# A helical minibinder against a ferritin family protein

A surface that mixes carboxylates with exposed hydrophobic groups poses an awkward chemical problem. Charged groups give up favorable contacts with water when a partner covers them, while nonpolar groups need a partner that matches their shape. The target here, a ferritin family protein from a Gammaproteobacteria bacterium, presented both kinds of surface to a 73-residue binder. All structures and binding effects described below were predicted by computation, and none was measured.

Target sequence: MIKPESIEDLETFLALAYLLEIESSDRYSELADNMKVHNDPEVEKLFRKLSEYSGKHASEIIEHAEGMVLPNVASWDFEWQSPEGPETTAFDFIEYQITPERVLELALHNEIRGHEFYANIAKKSPSPEIRKLAAEFSDEESEHVKLLEQWIAEMAQNKASTRDDLDPPNMPE

Starting binder sequence: NISELIKFLRKFKRPIKRFIRRLAKKIKASDDDDDEDSEEDKAIFEFLKKIFAILENILMDLEFKEFREKRRQ

The predicted pose of the binder on its target:
């Protein structure tokens, strides 16, 4: 596992940041597809938007890297590639039973790890230019964390405040 | 065209990463790391990580090429 303080050159930072944003974009797109299959259009729309935001960040990184030759990187050697959380195995095997609450919690966990990656670099990198860019990217990631926390809290509050079965029950066939 | 190739390769990359993640969790759950199945899983895991890294870097190069072509238009 490679530590944030070991990232000393801008080209390496930009390559890793690009791969992180592309991974996030692809993951949110996959989560959105799952929410479409589970007929949850509001959570699907949220993940489509988060995928779009991560894709735009990747494009901005390409702009910052203009004129540079980025190194080959093995993203799996870096901290954010650690296992997702305790429910990764369940997600892989449960096609139709995954709940929007669980998916939002997985997304929150991943956003927190992405935010921590940038925040640690913003604090510990020896390069002032890298610290400045990482701080900007950290701030953007914290907005995604906040958004997901709001959705999770709102969903839990709606379940707790429902007095009766106002929503139609899911009927077994 | 380059945009369609990028889209295809990004979709192709996804199941590979998912499989690698499942394999990593299987290896971690198997703390007894001396059996033959565990060693085979570790070898496959290391091989797939290398393939994934190659794919990641190909995609990065293609995305940069696409950006440069759009900028010249």
């Amino acid at each position: 596992m490679i530590k944030p303080e070991s990232i000393e050159d801008l080209e390496t930072f930009l390559a890793l940041a690009y791969l992180l944003e592309i991974e996030s974009s692809d993951r949110y797109s996959e989560l959105a597809d799952n929410m479409k299959v589970h007929n949850d259009p509001e959570v699907e729309k949220l993940f489509r938007k988060l995928s779009e935001y991560s894709g735009k960040h990747a494009s901005e990184i390409i702009e910052h890297a203009e004129g540079m030759v980025l190194p080959n990187v093995a993203s799996w050697d870096f901290e954010w590639q650690s296992p997702e959380g305790p429910e990764t195995t369940a997600f892989d095997f449960i096609e139709y039973q995954i709940t929007p609450e669980r998916v939002l919690e997985l997304a929150l966990h991943n956003e927190i790890r992405g935010h921590e990656f940038y925040a640690n670099i913003a604090k510990k990198s020896p390069s002032p230019e890298i610290r400045k860019l990482a701080a900007e990217f950290s701030d953007e990631e914290s907005e995604h964390v906040k958004l997901l926390e709001q959705w999770i809290a709102e969903m839990a509050q709606n379940k707790a405040s429902t007095r009766d079965d106002l929503d139609p029950p899911n009927m077994p066939e | 065209n380059i945009s369609e190739l990028i889209k295809f390769l990004r979709k192709f990359k996804r199941p590979i990463k998912r499989f690698i993640r499942r394999l990593a969790k299987k290896i971690k759950a198997s703390d007894d790391d001396d059996d033959e199945d565990s060693e085979e899983d570790k070898a496959i895991f290391e091989f797939l990580k290398k393939i994934f890294a190659i794919l990641e870097n190909i995609l990065m190069d293609l995305e940069f090429k696409e950006f440069r072509e759009k900028r010249r238009q």

In the starting model, the binder's helix 1 faced the target's acidic E23, D26 and E30. Helix 2 ran from the target's W76 past Y18 to I62 and L70. Substitutions always refer to the binder, and each mutant was built from, and compared with, the running best, initially the starting design.

## Helix 1 and the acidic patch

The first mutant was K17R. The lysine had formed a salt bridge with the target's E23 and rested against W76, close to the like-charged R27. Predicted binding was essentially unchanged, and the starting design was retained. Arginine preserved the bridge and touched the target's E87 instead of W76, suggesting that either cation could serve here.

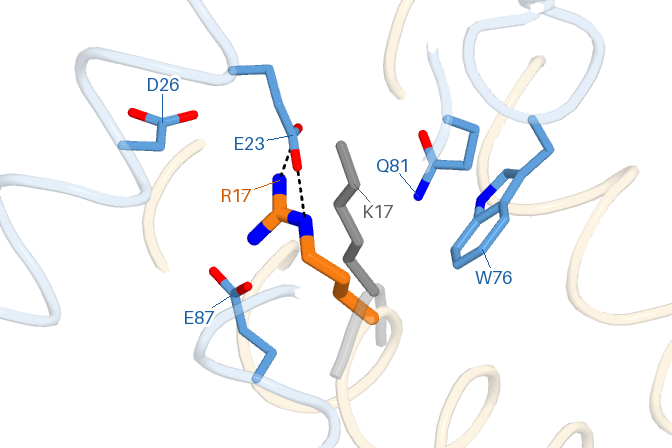
K17R near the target's E23, W76 and E87, with the old side chain in gray, the new one in orange and target residues in blue. Dashes in these pictures mark polar contacts in a single prediction; some don't hold up in repeat predictions, and the text doesn't count them.

K13V replaced a helix 1 lysine that paired with the target's D26. This mutant was predicted to bind worse. Valine made no lasting contact, and the binder's R10 also lost its bridge to D26. A short, uncharged side chain probably could neither reach nor compensate this acidic surface.

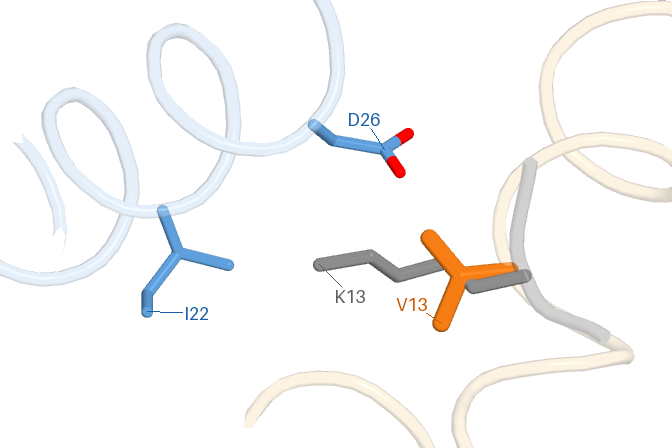
K13V beside the target's I22 and D26.

## Contacts across both helices

R18K/K49A/R71L altered the binder's salt bridges to the target's E30 (from R18) and E66 (from R71), along with K49's contact with the target's W76. The result was a large predicted loss. No reliable binding arrangement emerged, so the new contacts could not be read, nor the loss assigned to one substitution.

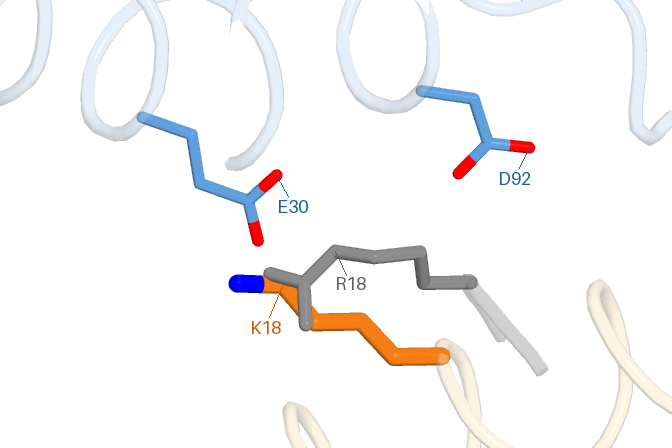
R18K with the target's E30 and D92.

Next came R21E/A24E/F67Y. On helix 1, R21 had bridged to the target's E23 while lying near R27, and A24 had no stable partner. On helix 2, F67 had leaned on the target's I62 and E63. Predicted binding was improved, and this mutant became the running best. E21 settled against the target's W76, E24 grazed W76 and P83, and Y67 kept the phenylalanine's contacts. Relief of repulsion from the target's R27 was a plausible contribution, though no substitution was tested alone.

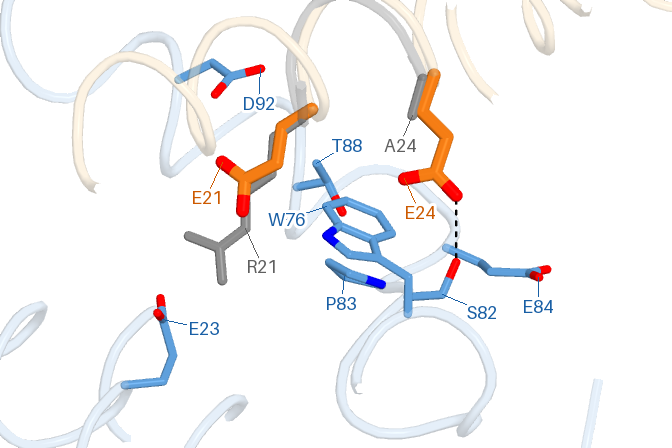
R21E and A24E near the target's E23, W76 and P83.

R14H changed a helix 1 arginine that lay against the target's D26 and E30 and formed a salt bridge with E30. The substitution was predicted to be neutral and was not kept. Histidine touched both residues and hydrogen-bonded to E30, so a polar contact apparently could stand in for the ion pair.

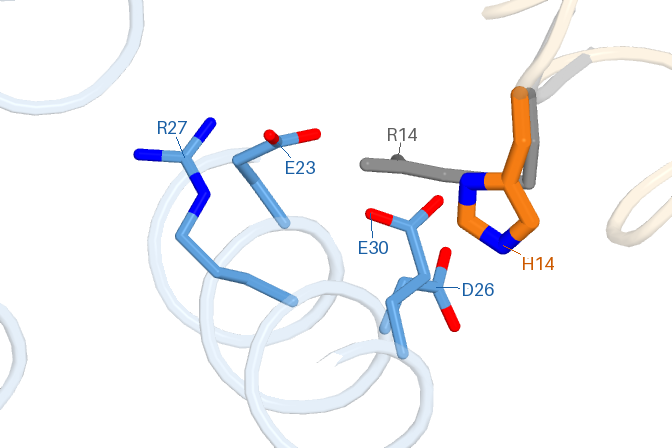
R14H among the target's E23, D26, R27 and E30.

In R10V/E24L/Y67N, the binder's original R10 had contacted the target's I22 and paired with D26, E24 had brushed W76 and P83, and Y67 had covered I62 and E63. The mutant ranked lower. V10 had no steady partner, L24 only skimmed the target's P83, and N67 retained just I62. The binder's K13 also lost its bridge to the target's D26. Weaker charge pairing or the missing aromatic ring could each have contributed.

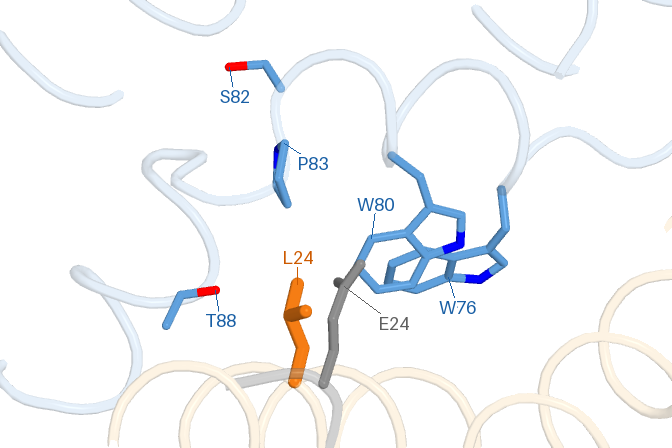
E24L near the target's W76 and P83.

## Helix 2 and the hydrophobic surface

F52M exchanged the helix 2 phenylalanine that sat against the target's W76. Predicted binding was reduced. Methionine made no persistent contact, and neighboring interactions slipped too: the binder's A53 left the target's A74, and E56 lost L19 and its hydrogen bond to the S75 backbone. The rigid ring probably seated this stretch of helix in a way that a flexible chain, although hydrophobic, could not.

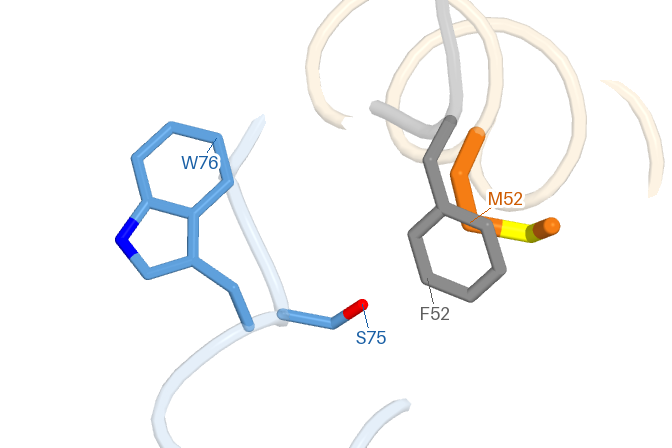
F52M beside the target's S75 and W76.

K25E/N57Q/F64Y involved one helix 1 residue without a steady contact, K25, and two on helix 2. N57 had touched the target's N72 and hydrogen-bonded to the V73 backbone, while F64 had nestled among Y18, I62, A65 and L70. The mutant was predicted to bind much worse. E25 found no partner, Q57 lost the hydrogen bond, and Y64 made only glancing contacts. The longer amide may have spoiled the bonding geometry, and the added hydroxyl may have fitted poorly in a largely nonpolar pocket.

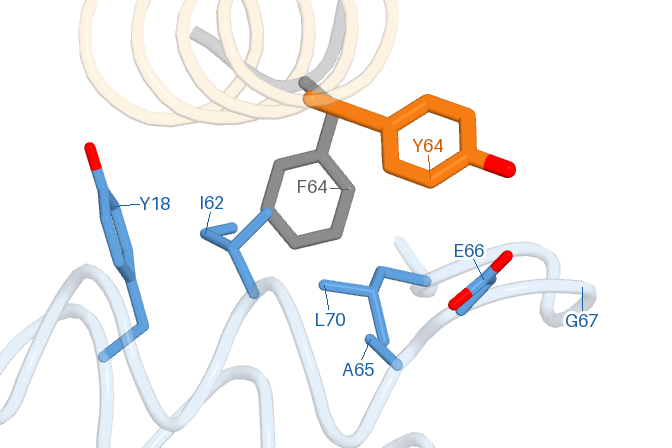
F64Y among the target's Y18, I62, A65 and L70.

## Helix 1 between the target's E30 and F91

R18H replaced the helix 1 arginine that formed a salt bridge with the target's E30. It brought a predicted gain and joined the running best. Histidine hydrogen-bonded to E30 and also met the target's F91, while the binder's R14 gained a bridge to D26. The imidazole ring seemed to suit a boundary between polar and nonpolar surface, since it could engage both.

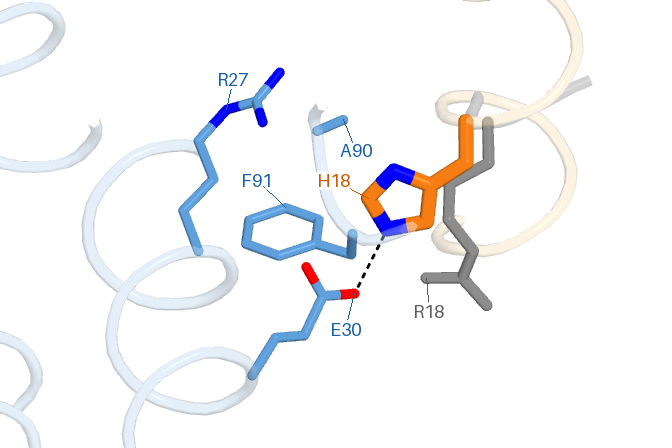
R18H between the target's E30 and F91.

H18Q/R22T/K25Q changed three residues along helix 1. Besides the histidine's contacts with the target's E30 and F91, the running best had R22 paired with the target's E95 and K25 resting on P86. The combination was predicted to be deleterious. Q18 kept the hydrogen bond but lost F91, T22 had no regular contact, and Q25 scarcely reached P86. This fitted a role for the histidine ring, but removing two positive charges near an acidic target could also explain it.

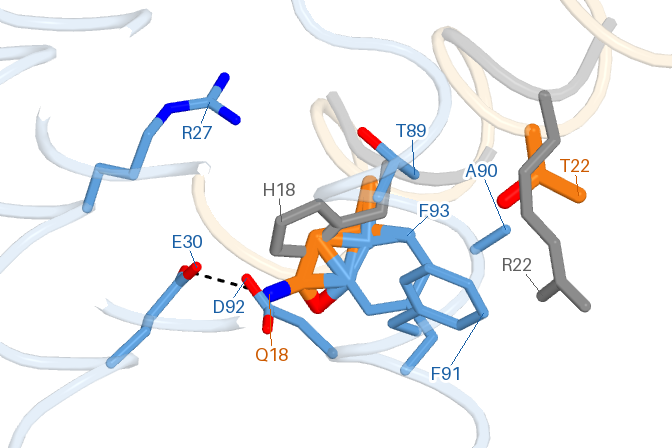
H18Q and R22T near the target's E30, F91 and D92.

## The middle of helix 2 and its neighbors

F52I/E56R/F64L replaced the binder's rings facing the target's W76 and the pocket around L70. It also replaced E56, which had touched the target's L19 and hydrogen-bonded to both the side chain and backbone of S75. Predicted binding fell sharply, and the binder shifted on the target. I52 lacked a steady contact, R56 reached the target's Y18 and the P71 backbone, and L64 touched I62 and E66. Smaller aliphatic groups and a reversed charge probably no longer matched the original site, though their effects were inseparable.

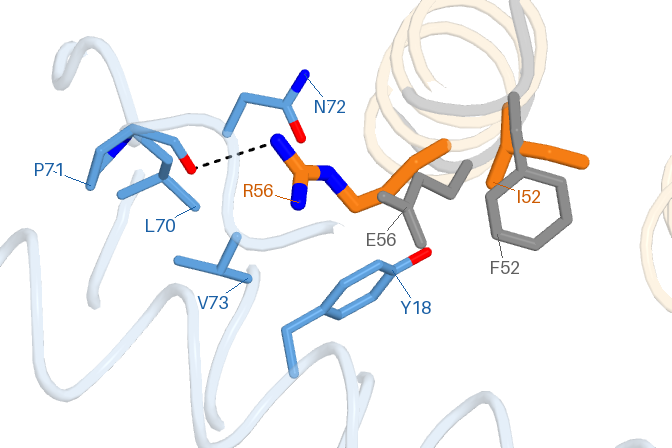
E56R and F52I near the target's Y18, P71 and V73, with the old binder laid onto the new pose.

R22Y/K49G/E56I again substituted the binder's partner for the target's S75, together with R22, which bridged to the target's E95, and K49, which lay on W76. It ranked far lower, and the modelling gave no trustworthy placement of the binder. Isoleucine's side chain cannot hydrogen-bond and glycine tends to destabilize helices, but these remained only possible causes.

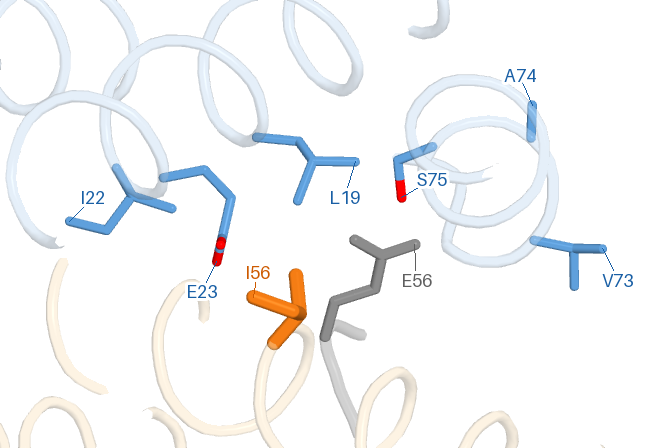
E56I near the target's L19, A74 and S75.

Before the substitutions K25E/F45I/E63D, the binder's K25 had rested on the target's P86, F45 had brushed W76, and E63 had touched and hydrogen-bonded to Y18. A large predicted loss followed. D63 kept both interactions with the target's Y18 and added I62, whereas E25 and I45 had no stable partners. The binder also lost R14's bridge to the target's D26 and E21's contact with W76. Another negative charge facing an acidic target may have hurt, but the contacts did not single out a cause.

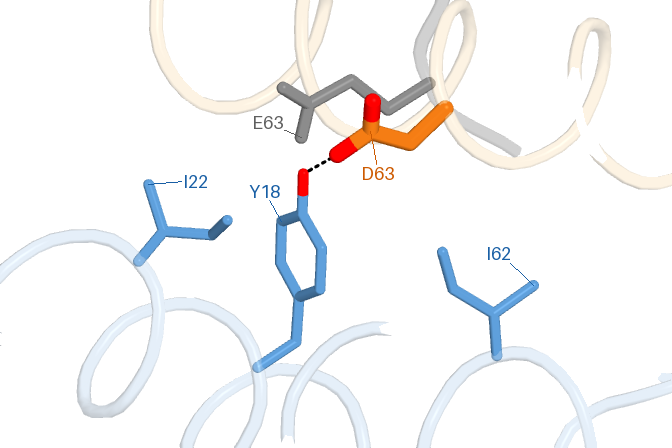
E63D beside the target's Y18, I22 and I62.

E56G, made alone, removed the side chain that joined the binder to the target's L19 and S75. The mutant was predicted to bind worse. Glycine only grazed the target's Y18 and L19, the binder moved, and its K13 and R14 lost their bridges to D26. The glutamate therefore appeared to help position the whole binder, although glycine's flexibility could also have mattered.

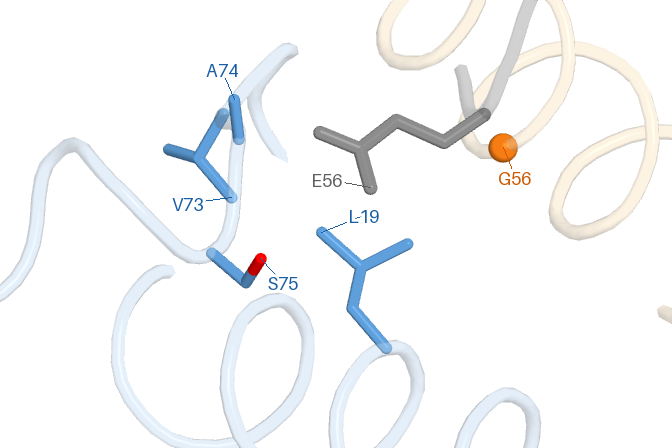
E56G near the target's L19, A74 and S75.

## The outer stretches of the interface

K25F/E63R/F64S altered the binder's contact with the target's P86, its hydrogen bond to Y18, and the ring lodged among Y18, I62, A65 and L70. Predicted binding was greatly reduced. F25 had no steady contact, R63 lay along the target's Y18, I22 and I62 without the hydrogen bond, and S64 hardly reached I62. Vacating the hydrophobic pocket was a likely cost, though the other substitutions could have shared responsibility.

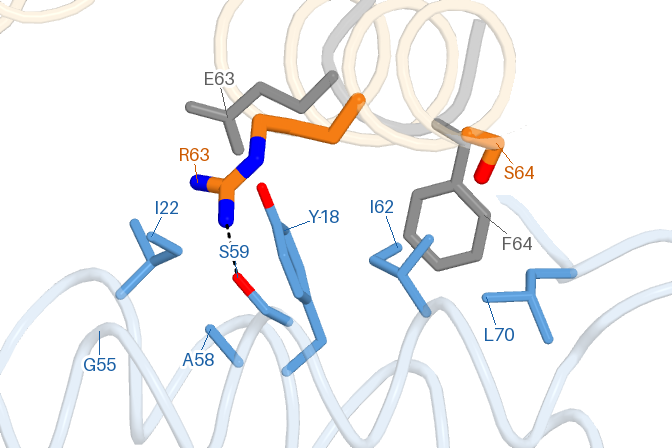
E63R and F64S near the target's Y18, I22, I62 and L70.

In P15A/K17R/R68W, the helix 1 proline had no steady target contact, K17 had paired with the target's E23 and touched W76, and R68 on helix 2 had hydrogen-bonded to the A65 backbone. This mutant was predicted to bind better and became the running best. A15 still made no contact, R17 bridged to the target's E23, D26 and E30, and W68 spread over I62, E63 and E66. The binder's K13 switched from the target's D26 to E23, and R10 lost its contacts with I22 and D26.

Replacing proline may have regularized the helix, while tryptophan offered a broad surface for burial. K17R alone had been predicted to be neutral in the starting design, so its richer pairing may have depended on other changes. No single substitution could be credited.

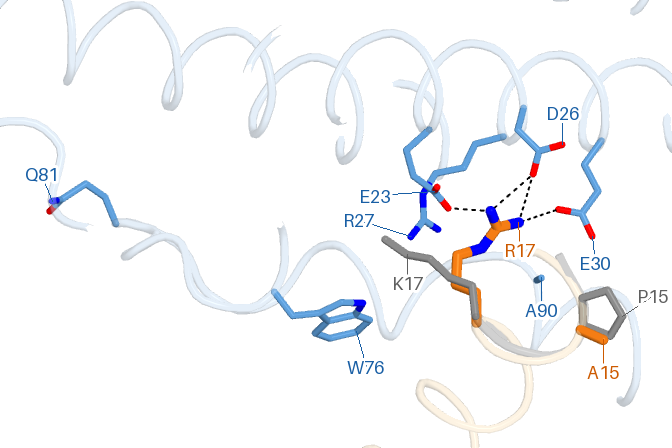
K17R and P15A near the target's E23, D26, R27 and E30.

K25R/K28Y/R71K changed binder residues that now formed salt bridges with the target's D92, E87 and E63, respectively. The mutant ranked about level with the running best and was not adopted. R25 touched the target's T89, Y28 had no lasting partner, and K71 kept the bridge to E63. The lost ion pairs may have been worth little, as is common where water competes for charges.

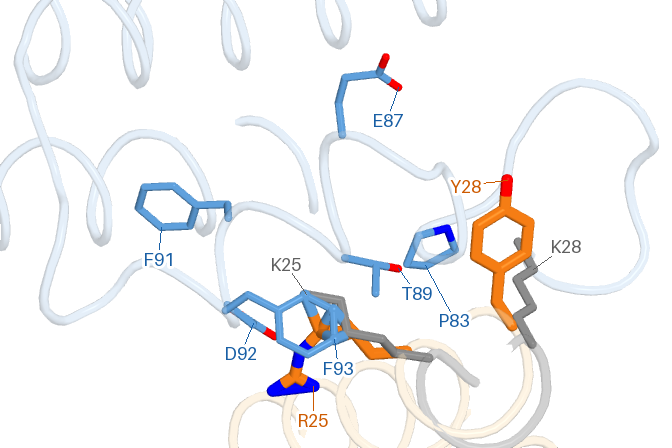
K25R and K28Y near the target's E87, T89 and D92.

K25R was also made alone, replacing the helix 1 lysine paired with the target's D92. Predicted binding was again about the same, so lysine stayed. Arginine held the bridge and added contact with the target's T89, suggesting that the two cations were interchangeable here.

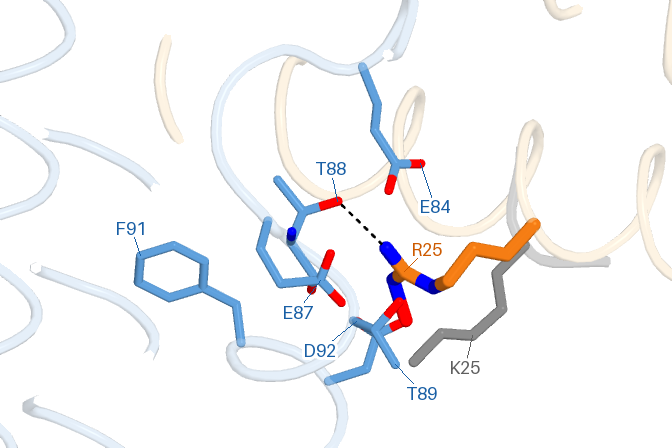
K25R beside the target's T89 and D92.

## The whole interface

The best design overall carried P15A/K17R/R18H/R21E/A24E/F67Y/R68W. It ranked far higher than the start, and its interface was predicted with confidence.

Final binder sequence: NISELIKFLRKFKRAIRHFIERLEKKIKASDDDDDEDSEEDKAIFEFLKKIFAILENILMDLEFKEYWEKRRQ

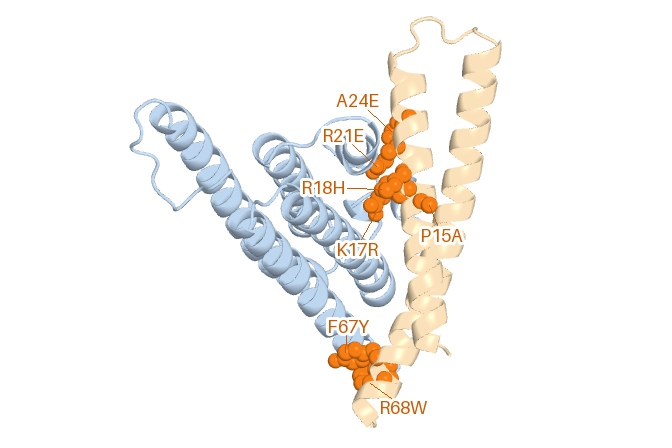
The final complex, with the target in pale blue, the binder in pale orange and side chains that differ from the start as orange spheres.

On helix 1, the predictions favored cationic and polar groups against the target's E23, D26 and E30: lysine over valine at binder position 13, arginine or histidine at 14, and either cation at 17. Histidine was preferred to arginine at 18, where it could combine a hydrogen bond with nonpolar contact. The binder's E21 ended up paired with the target's R27, so complementarity was local even on this acidic face.

On helix 2, the clearest predicted preferences were the binder's F52 against the target's W76 and E56 against S75. Evidence from combined substitutions also favored keeping N57 at the target's V73 backbone, F64 in the pocket around L70, and the aromatic Y67 and W68 over I62. The predictions argued against shortening the side chains that reached the acidic patch, putting glycine at 56, or trading the phenylalanines for other side chains, even hydrophobic ones.